The target is a bacterial CHRD domain-containing protein.

Target sequence: MTPLPTLFRASLLATAMVFAGCSSTPMMNATPTTMATQTFRATLSAAAEVPSNASPGTGTMEATFDKGSSVLKWRVTYSGLTGPATMAHFHGPAMPGANAGVVVPFPSAASPAEGSATLTPAQVTDLMAGKWYVNIHTAQNPGGEIRGQVLAN

Starting minibinder: MELTLLYKTEDGTEFLYQDENGNQYLATQGKLYIWDKDGNFKKVIPLKSFEQEDIEEFIKELQ

Modelled complex:
Amino acid sequence: MTPLPTLFRASLLATAMVFAGCSSTPMMNATPTTMATQTFRATLSAAAEVPSNASPGTGTMEATFDKGSSVLKWRVTYSGLTGPATMAHFHGPAMPGANAGVVVPFPSAASPAEGSATLTPAQVTDLMAGKWYVNIHTAQNPGGEIRGQVLAN
Amino acid sequence: MELTLLYKTEDGTEFLYQDENGNQYLATQGKLYIWDKDGNFKKVIPLKSFEQEDIEEFIKELQ
């Protein structure tokens, strides 16, 4: 029957007064965390295709991955193909010398072949591990004419 | 037999399917491109229709 709960009320006044001082601007002055980006490059050649072929075609890819949005943006340029490009894709997971399924289509295969896609976590993992490749398809090489591993730079 | 749609492009011009054995089927530009489970290209076949149900039915007939 002792009123120990009565002492509980005394702490209420001190808590309310102290809390008002914590709204200062130091947190607003914190240096904003820059959203990290990762760039990638690929060098496309017929020798890198599986199986390889005799095409004289060559190409390069540059891409930027935004870690905050999970958006990959890319640009591929190429020349010297055996005919018009029919399709372009990212494929993975595969290391050089192995094939893998399509993971991301390009909206257009004509050079410059540009696009963007929001990647899943599993796709980001494979991309960051160097297990993606990009390739360009033609009528003469429907499985792929020129290929390059997509590597962080 | 099961056929899973892996993606369809927003403009509806391309469909990628996978069967229960891991083979992939890419329908685009009036054609069906076929890869095996290891990602090796096998063949390309012209399509008579690009309606999604007709593409799926055609793939199932190849099984």
């Amino acid at each position: 029957m002792t009123p120990l709960p009565t002492l509980f009320r005394a702490s209420l006044l001190a808590t309310a007064m102290v809390f008002a001082g914590c709204s200062s601007t130091p947190m607003m002055n914190a240096t904003p965390t820059t959203m990290a980006t990762q760039t990638f490059r690929a060098t496309l050649s017929a020798a890198a295709e599986v199986p390889s072929n005799a095409s004289p075609g060559t190409g390069t890819m540059e891409a930027t991955f935004d870690k905050g949005s999970s958006v990959l943006k890319w640009r591929v340029t190429y020349s010297g193909l055996t005919g018009p490009a029919t399709m372009a894709h990212f494929h993975g997971p595969a290391m050089p010398g192995a094939n893998a399924g399509v993971v991301v289509p390009f909206p257009s295969a004509a050079s410059p072949a540009e696009g963007s896609a929001t990647l899943t976590p599993a796709q980001v993992t494979d991309l960051m591990a160097g297990k993606w490749y990009v390739n360009i398809h033609t009528a003469q090489n429907p499985g792929g004419e020129i290929r390059g591993q997509v590597l962080a730079n | 037999m099961e056929l899973t749609l892996l993606y369809k492009t927003e403009d509806g011009t391309e469909f990628l399917y996978q069967d229960e054995n891991g083979n992939q089927y890419l329908a685009t530009q009036g054609k069906l491109y076929i890869w095996d489970k290891d990602g090796n290209f096998k063949k390309v076949i012209p399509l008579k229709s690009f309606e999604q149900e007709d593409i799926e039915e055609f793939i199932k007939e190849l099984q």

Every structure and every effect on binding described here comes from computation, not from experiment.

## Mutant 1

The E14Y, N40D and K60E variant is predicted to bind far less tightly than the starting design, which we keep. Binder Tyr14 hydrogen-bonds to target His89 and rests on Pro105, both of which the glutamate only grazed, but binder Tyr7 loses target Val102. Asp40 preserves the hydrogen bond to target Asn99, and binder position 60 has no steady partner. These contacts hardly explain so large a drop.

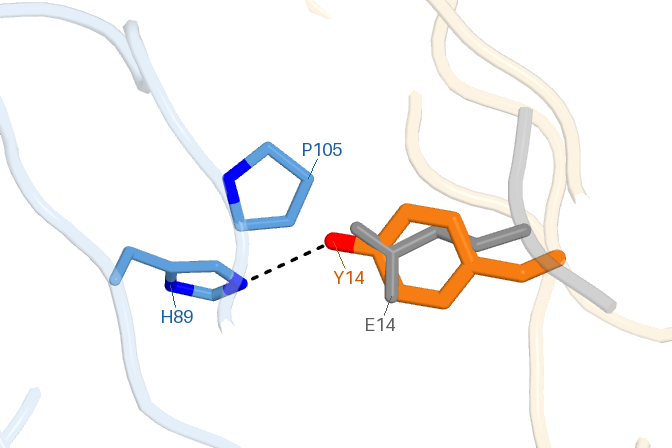
E14Y beside target His89 and Pro105, with the old side chain gray, the new one orange and target residues blue. The close-ups each come from a single predicted structure, whose polar contacts are dashed; the text goes by what most predictions agree on, which may be fewer bonds.

## Mutant 2

Pairing E14Y with Q29N produces much looser predicted binding than the start, and no reliable pose. Binder Gln29 hydrogen-bonds to the backbone of target Thr86. Asparagine, one methylene shorter, might not reach, though we cannot separate its effect from the tyrosine's.

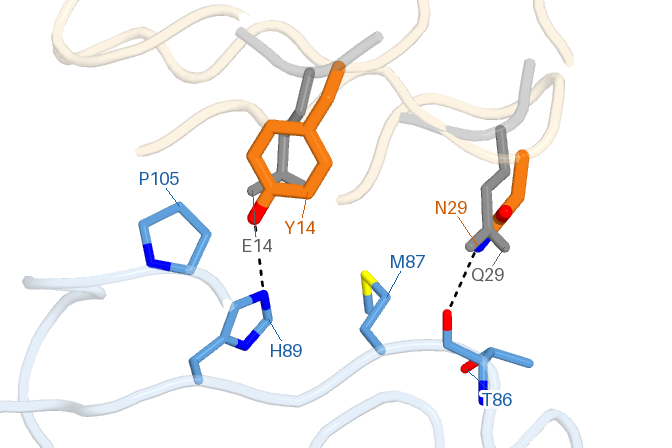
E14Y and Q29N with target Thr86, Met87, His89 and Pro105.

## Mutant 3

With W35F, the binder's predicted hold tightens, making this the best design so far. The tryptophan, on strand 4, only brushes target Met87 and His137; phenylalanine brushes just His137, and binder Gln24 stops packing against target Gly101. Perhaps the smaller ring fits more comfortably, but no new contact accounts for the gain.

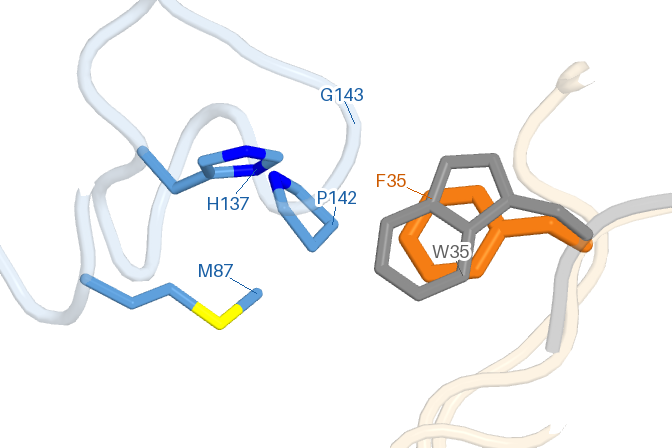
W35F with target Met87, His137, Pro142 and Gly143.

## Mutant 4

With L16Y, Y33I and F41Y, the binder is expected to bind far less avidly than the W35F design, and it cannot be placed with confidence. Beforehand, binder Leu16 sits on target Val102, Tyr33 spans target Met87 and Pro142, and Phe41 covers target Pro142 and Gly143. Three nonpolar contacts change at once, and any could be responsible.

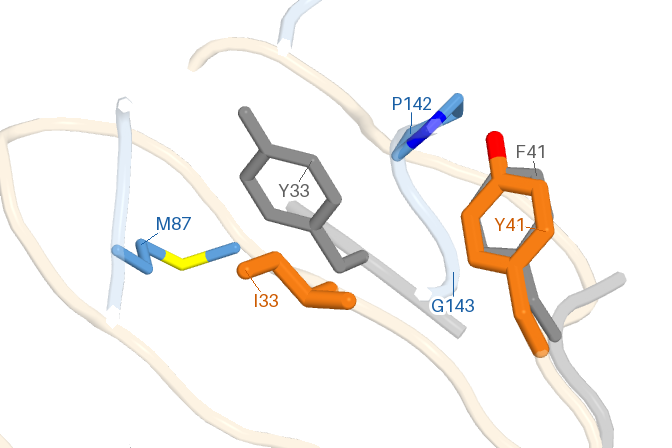
F41Y and Y33I near target Met87, Pro142 and Gly143.

## Mutant 5

On its own, Y7S is predicted to leave binding much weaker than in the best design so far. No convincing pose emerges. Binder Tyr7 lies against target Val102 and Pro105, and serine, which keeps a hydroxyl but loses the ring, is probably too small and polar to cover them.

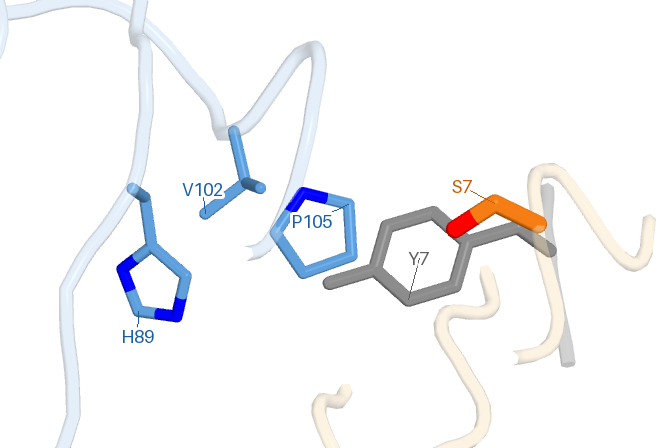
Y7S with target His89, Val102 and Pro105.

## Mutant 6

E14L and Q24M together produce far looser computed binding. In the best design so far, binder Glu14 hydrogen-bonds to target His89, and Gln24 to the backbone of target Val102. The mutant docks differently, with Leu14 on target Pro96 and Met24 on target Met95. Those directional polar contacts may be what keeps the binder in register.

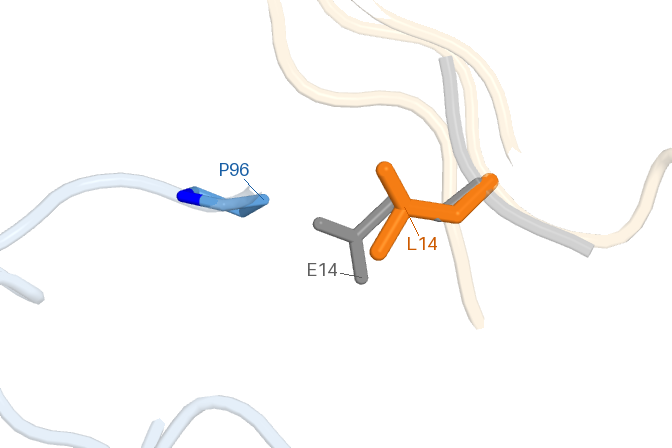
E14L near target Pro96, with the old binder laid onto the new pose.

## Mutant 7

With T9R and N40W, the modelled hold loosens sharply. Binder Arg9 trades threonine's contact with target Pro105 for packing on Pro107 and a hydrogen bond to the Phe106 backbone. Trp40 gives up the bond to target Asn99 and leans on target Val50 and Pro51.

Binder Gln24 and Phe35 gain packing, but Tyr7, Leu26 and Tyr33 lose target Val102, Met87 and Pro142, respectively. The new peripheral contacts seem a poor exchange for central ones.

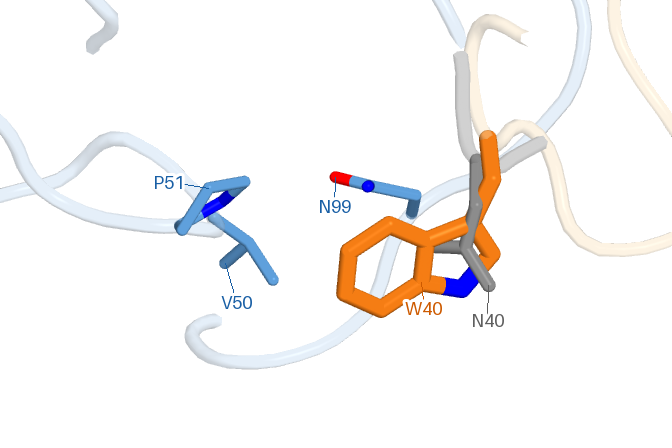
N40W with target Val50, Pro51 and Asn99.

## Mutant 8

Given F35V and D38T, the binder is expected to bind far less avidly, and its pose becomes uncertain. Binder Phe35 only skims target His137, and Asp38 skims target Asn99 and Ala100, so lost contacts explain little. Both replacements are beta-branched and might alter the local backbone.

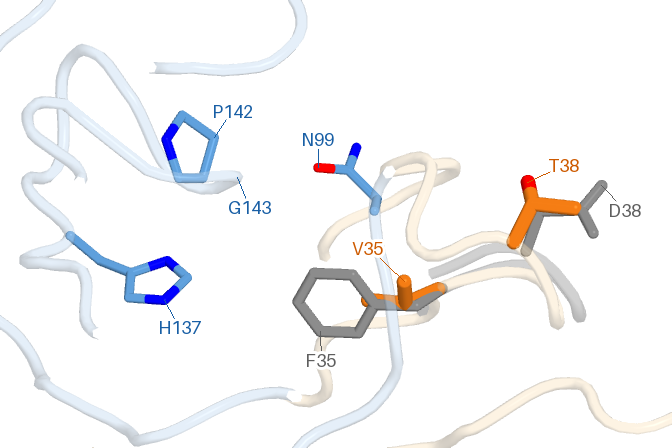
D38T and F35V laid onto the earlier pose, near target Asn99, His137, Pro142 and Gly143.

## Mutant 9

Taken alone, F41A makes predicted binding far weaker than in the best design so far. Binder Phe41 covers target Pro142 and Gly143, where a proline ring and bare backbone offer a natural seat for an aromatic. A methyl group presumably cannot fill it. The binder shifts to another pose, with Ala41 making a main-chain hydrogen bond to the backbone of target Ala129.

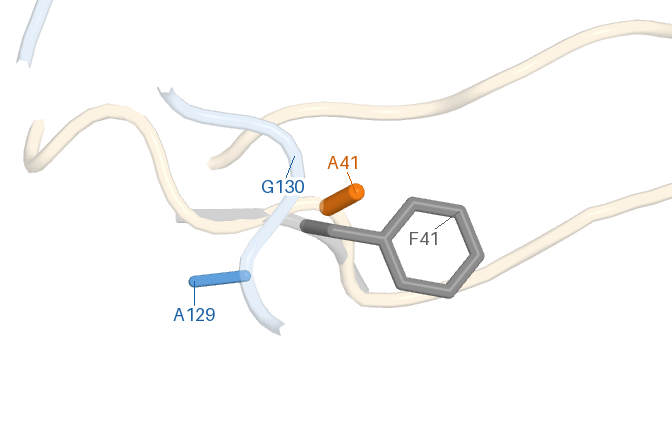
F41A near target Ala129 and Gly130, with the old binder laid onto the new pose.

## Mutant 10

N40Y with F41G produces much looser predicted binding, without a trustworthy pose. The binder loop gives up both the asparagine that bonds to target Asn99 and the ring over target Pro142 and Gly143. Glycine may also make it floppier.

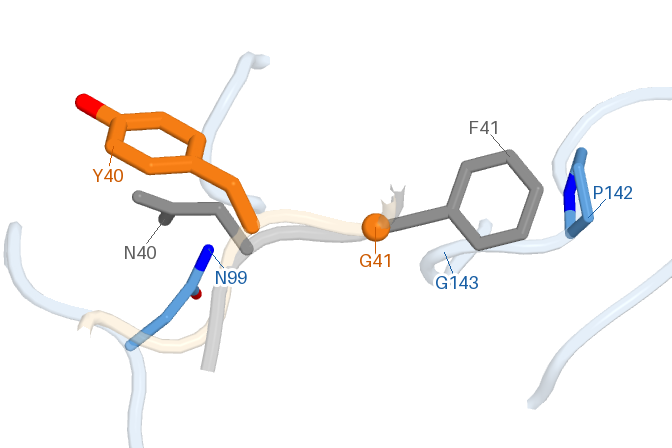
N40Y and F41G laid onto the earlier pose, near target Asn99, Pro142 and Gly143.

## Mutant 11

With L16V, L26Y and G39N, the computed grip slackens greatly and no pose is convincing. Binder Leu16 and Leu26 meet target Val102 and Met87, respectively; valine may fall short where tyrosine crowds. Asn39 also adds a side chain where the binder passes close to target Asn99 through Gly101. None of these explanations is tested separately.

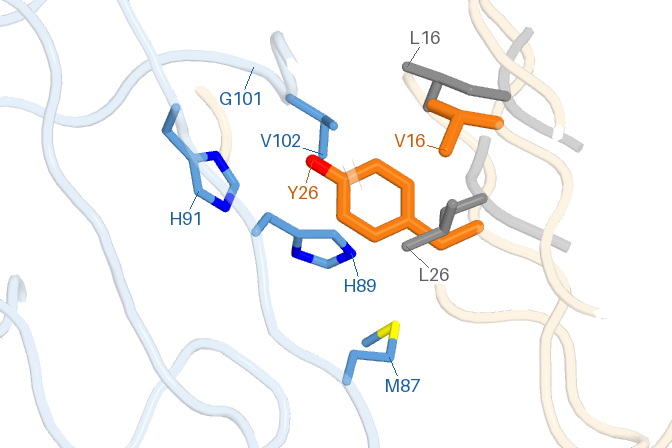
L26Y and L16V with target Met87, His89, His91, Gly101 and Val102.

## Mutant 12

Carrying Y33I and F41H, the binder is expected to bind far less avidly, and its placement is unresolved. Binder Tyr33 and Phe41 share target Pro142, extending to target Met87 and Gly143, respectively. A shorter isoleucine and a more polar histidine probably cover this patch less well.

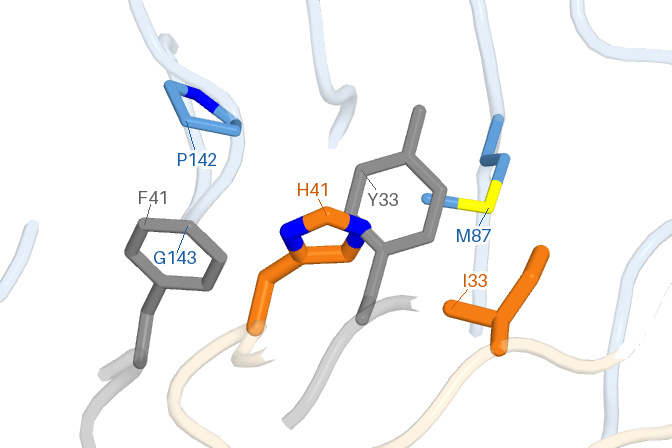
F41H and Y33I near target Met87, Pro142 and Gly143.

## Mutant 13

The E10K and Y17W variant is predicted to bind more tightly than the best design so far, and both swaps join W35F. Neither position touches the target steadily, before or after, although binder Gln24 regains its packing on target Gly101. The effect is presumably indirect, perhaps through charge or the set of the binder's sheet.

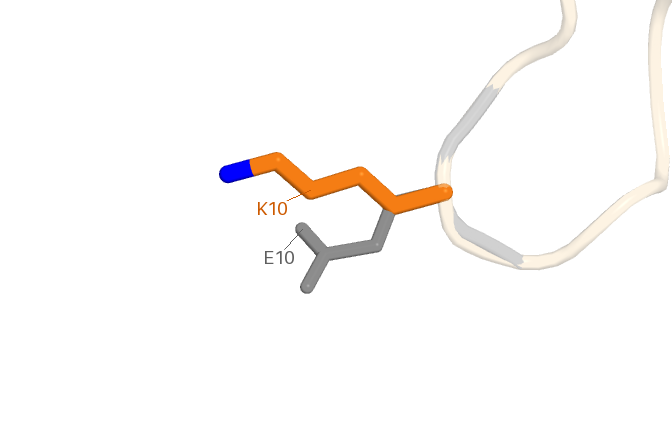
E10K, with no target residue close enough to be drawn.

## Mutant 14

Adding Q29M, F35Y and F41M to that design produces far looser modelled binding and no dependable pose. Binder Met29 cannot reproduce glutamine's hydrogen bond to the target Thr86 backbone, Tyr35 adds a hydroxyl near target His137, and Met41 replaces the flat ring over target Pro142 and Gly143 with a flexible chain. Any of these could contribute.

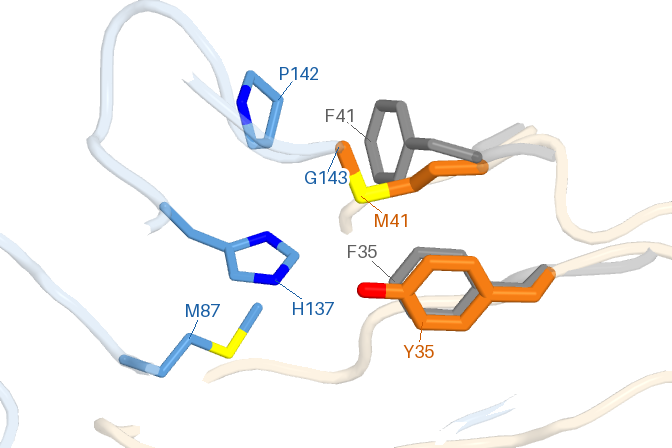
F35Y and F41M laid onto the earlier pose, near target Met87, His137, Pro142 and Gly143.

## Mutant 15

With E14Y, L26I and K42V, the predicted hold tightens greatly, and all three swaps are carried forward. Binder Tyr14 keeps glutamate's hydrogen bond to target His89 while laying its ring against target Met87 and Pro105. Ile26 stays on Met87, and binder position 42 still has no steady partner. Binder Gln24, Thr28 and Phe35 gain packing on target Val102, Met87 and His137, respectively, though Tyr7 loses Val102.

E14Y also appears in mutants 1 and 2, which fare badly, so its value may depend on the accompanying residues.

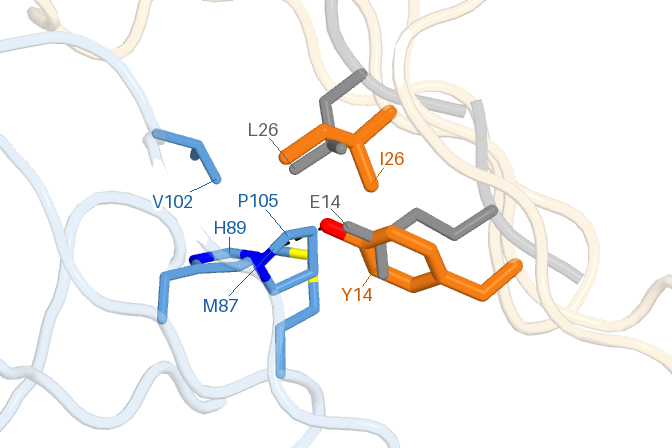
E14Y and L26I with target Met87, His89, Val102 and Pro105.

## Mutant 16

With Y14E, F15Y and P46D, the binder is expected to bind less avidly than mutant 15, which we keep. Back as glutamate, binder residue 14 merely grazes target His89, Pro105 and Phe106. The other two positions make no steady contact, so losing the tyrosine's packing and hydrogen bond is the likeliest cause, though not an isolated one.

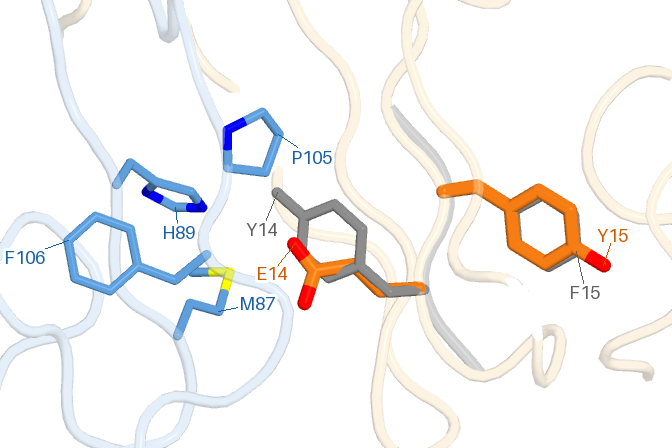
Y14E and F15Y with target Met87, His89, Pro105 and Phe106.

## Mutant 17

The Y7V, N40T and F41W variant is predicted to bind less tightly than mutant 15. Each new binder residue inherits its predecessor's job: Val7 meets target Pro105, Thr40 bonds to target Asn99, and Trp41 covers target Pro142 and Gly143. Binder Tyr14, however, comes off target Met87, suggesting that the altered shapes disturb the fit elsewhere.

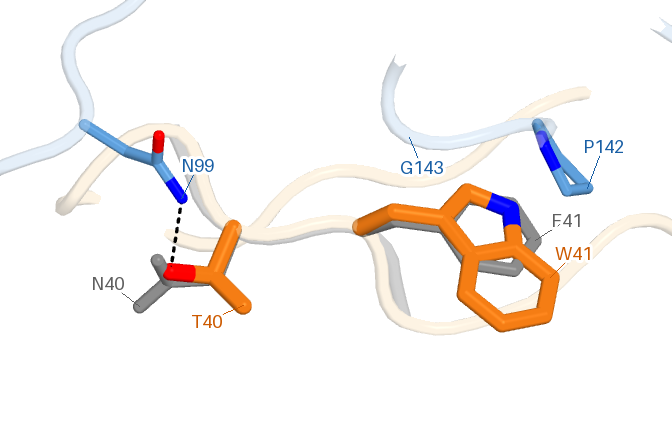
F41W and N40T with target Asn99, Pro142 and Gly143.

## What this target wants

The best design overall is mutant 15, carrying E10K, E14Y, Y17W, L26I, W35F and K42V. It has a confidently modelled interface and is predicted to bind far more tightly than the start.

Final sequence: MELTLLYKTKDGTYFLWQDENGNQYIATQGKLYIFDKDGNFVKVIPLKSFEQEDIEEFIKELQ

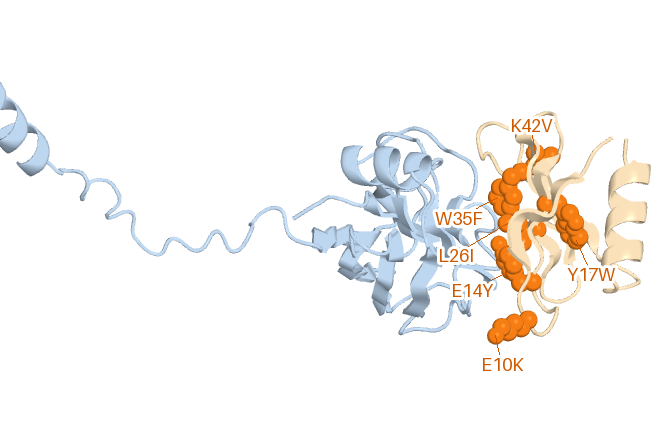
The final complex, with the target pale blue, the binder pale orange and side chains that differ from the start as orange spheres.

The predictions favor a binder sheet that covers the target's exposed nonpolar groups. Target Met87 is surrounded by binder Tyr14, Ile26, Thr28 and Tyr33. Target Pro105 takes the rings of Tyr7 and Tyr14, and target Val102 takes Leu16. Target Pro142 and Gly143 suit an aromatic at binder position 41, with Tyr33 alongside, while phenylalanine is preferred to tryptophan at 35, beside target His137.

They also favor polar groups that appear to set the register: Tyr14 to target His89, Gln24 to the target Val102 backbone, and a small polar residue such as Asn40 to target Asn99. Binder Asp38 adds a backbone-to-backbone bond with target Ala100.

The clearest things to avoid, each shown by a single swap, are cutting binder Tyr7 to serine and Phe41 to alanine. Combined swaps argue more tentatively against greasy replacements for the hydrogen-bonding residues, bulky rings at 26 or 40, and isoleucine at 33. Positions away from the contact surface, such as 10 and 17, remain worth varying, as does retrying a swap in different company.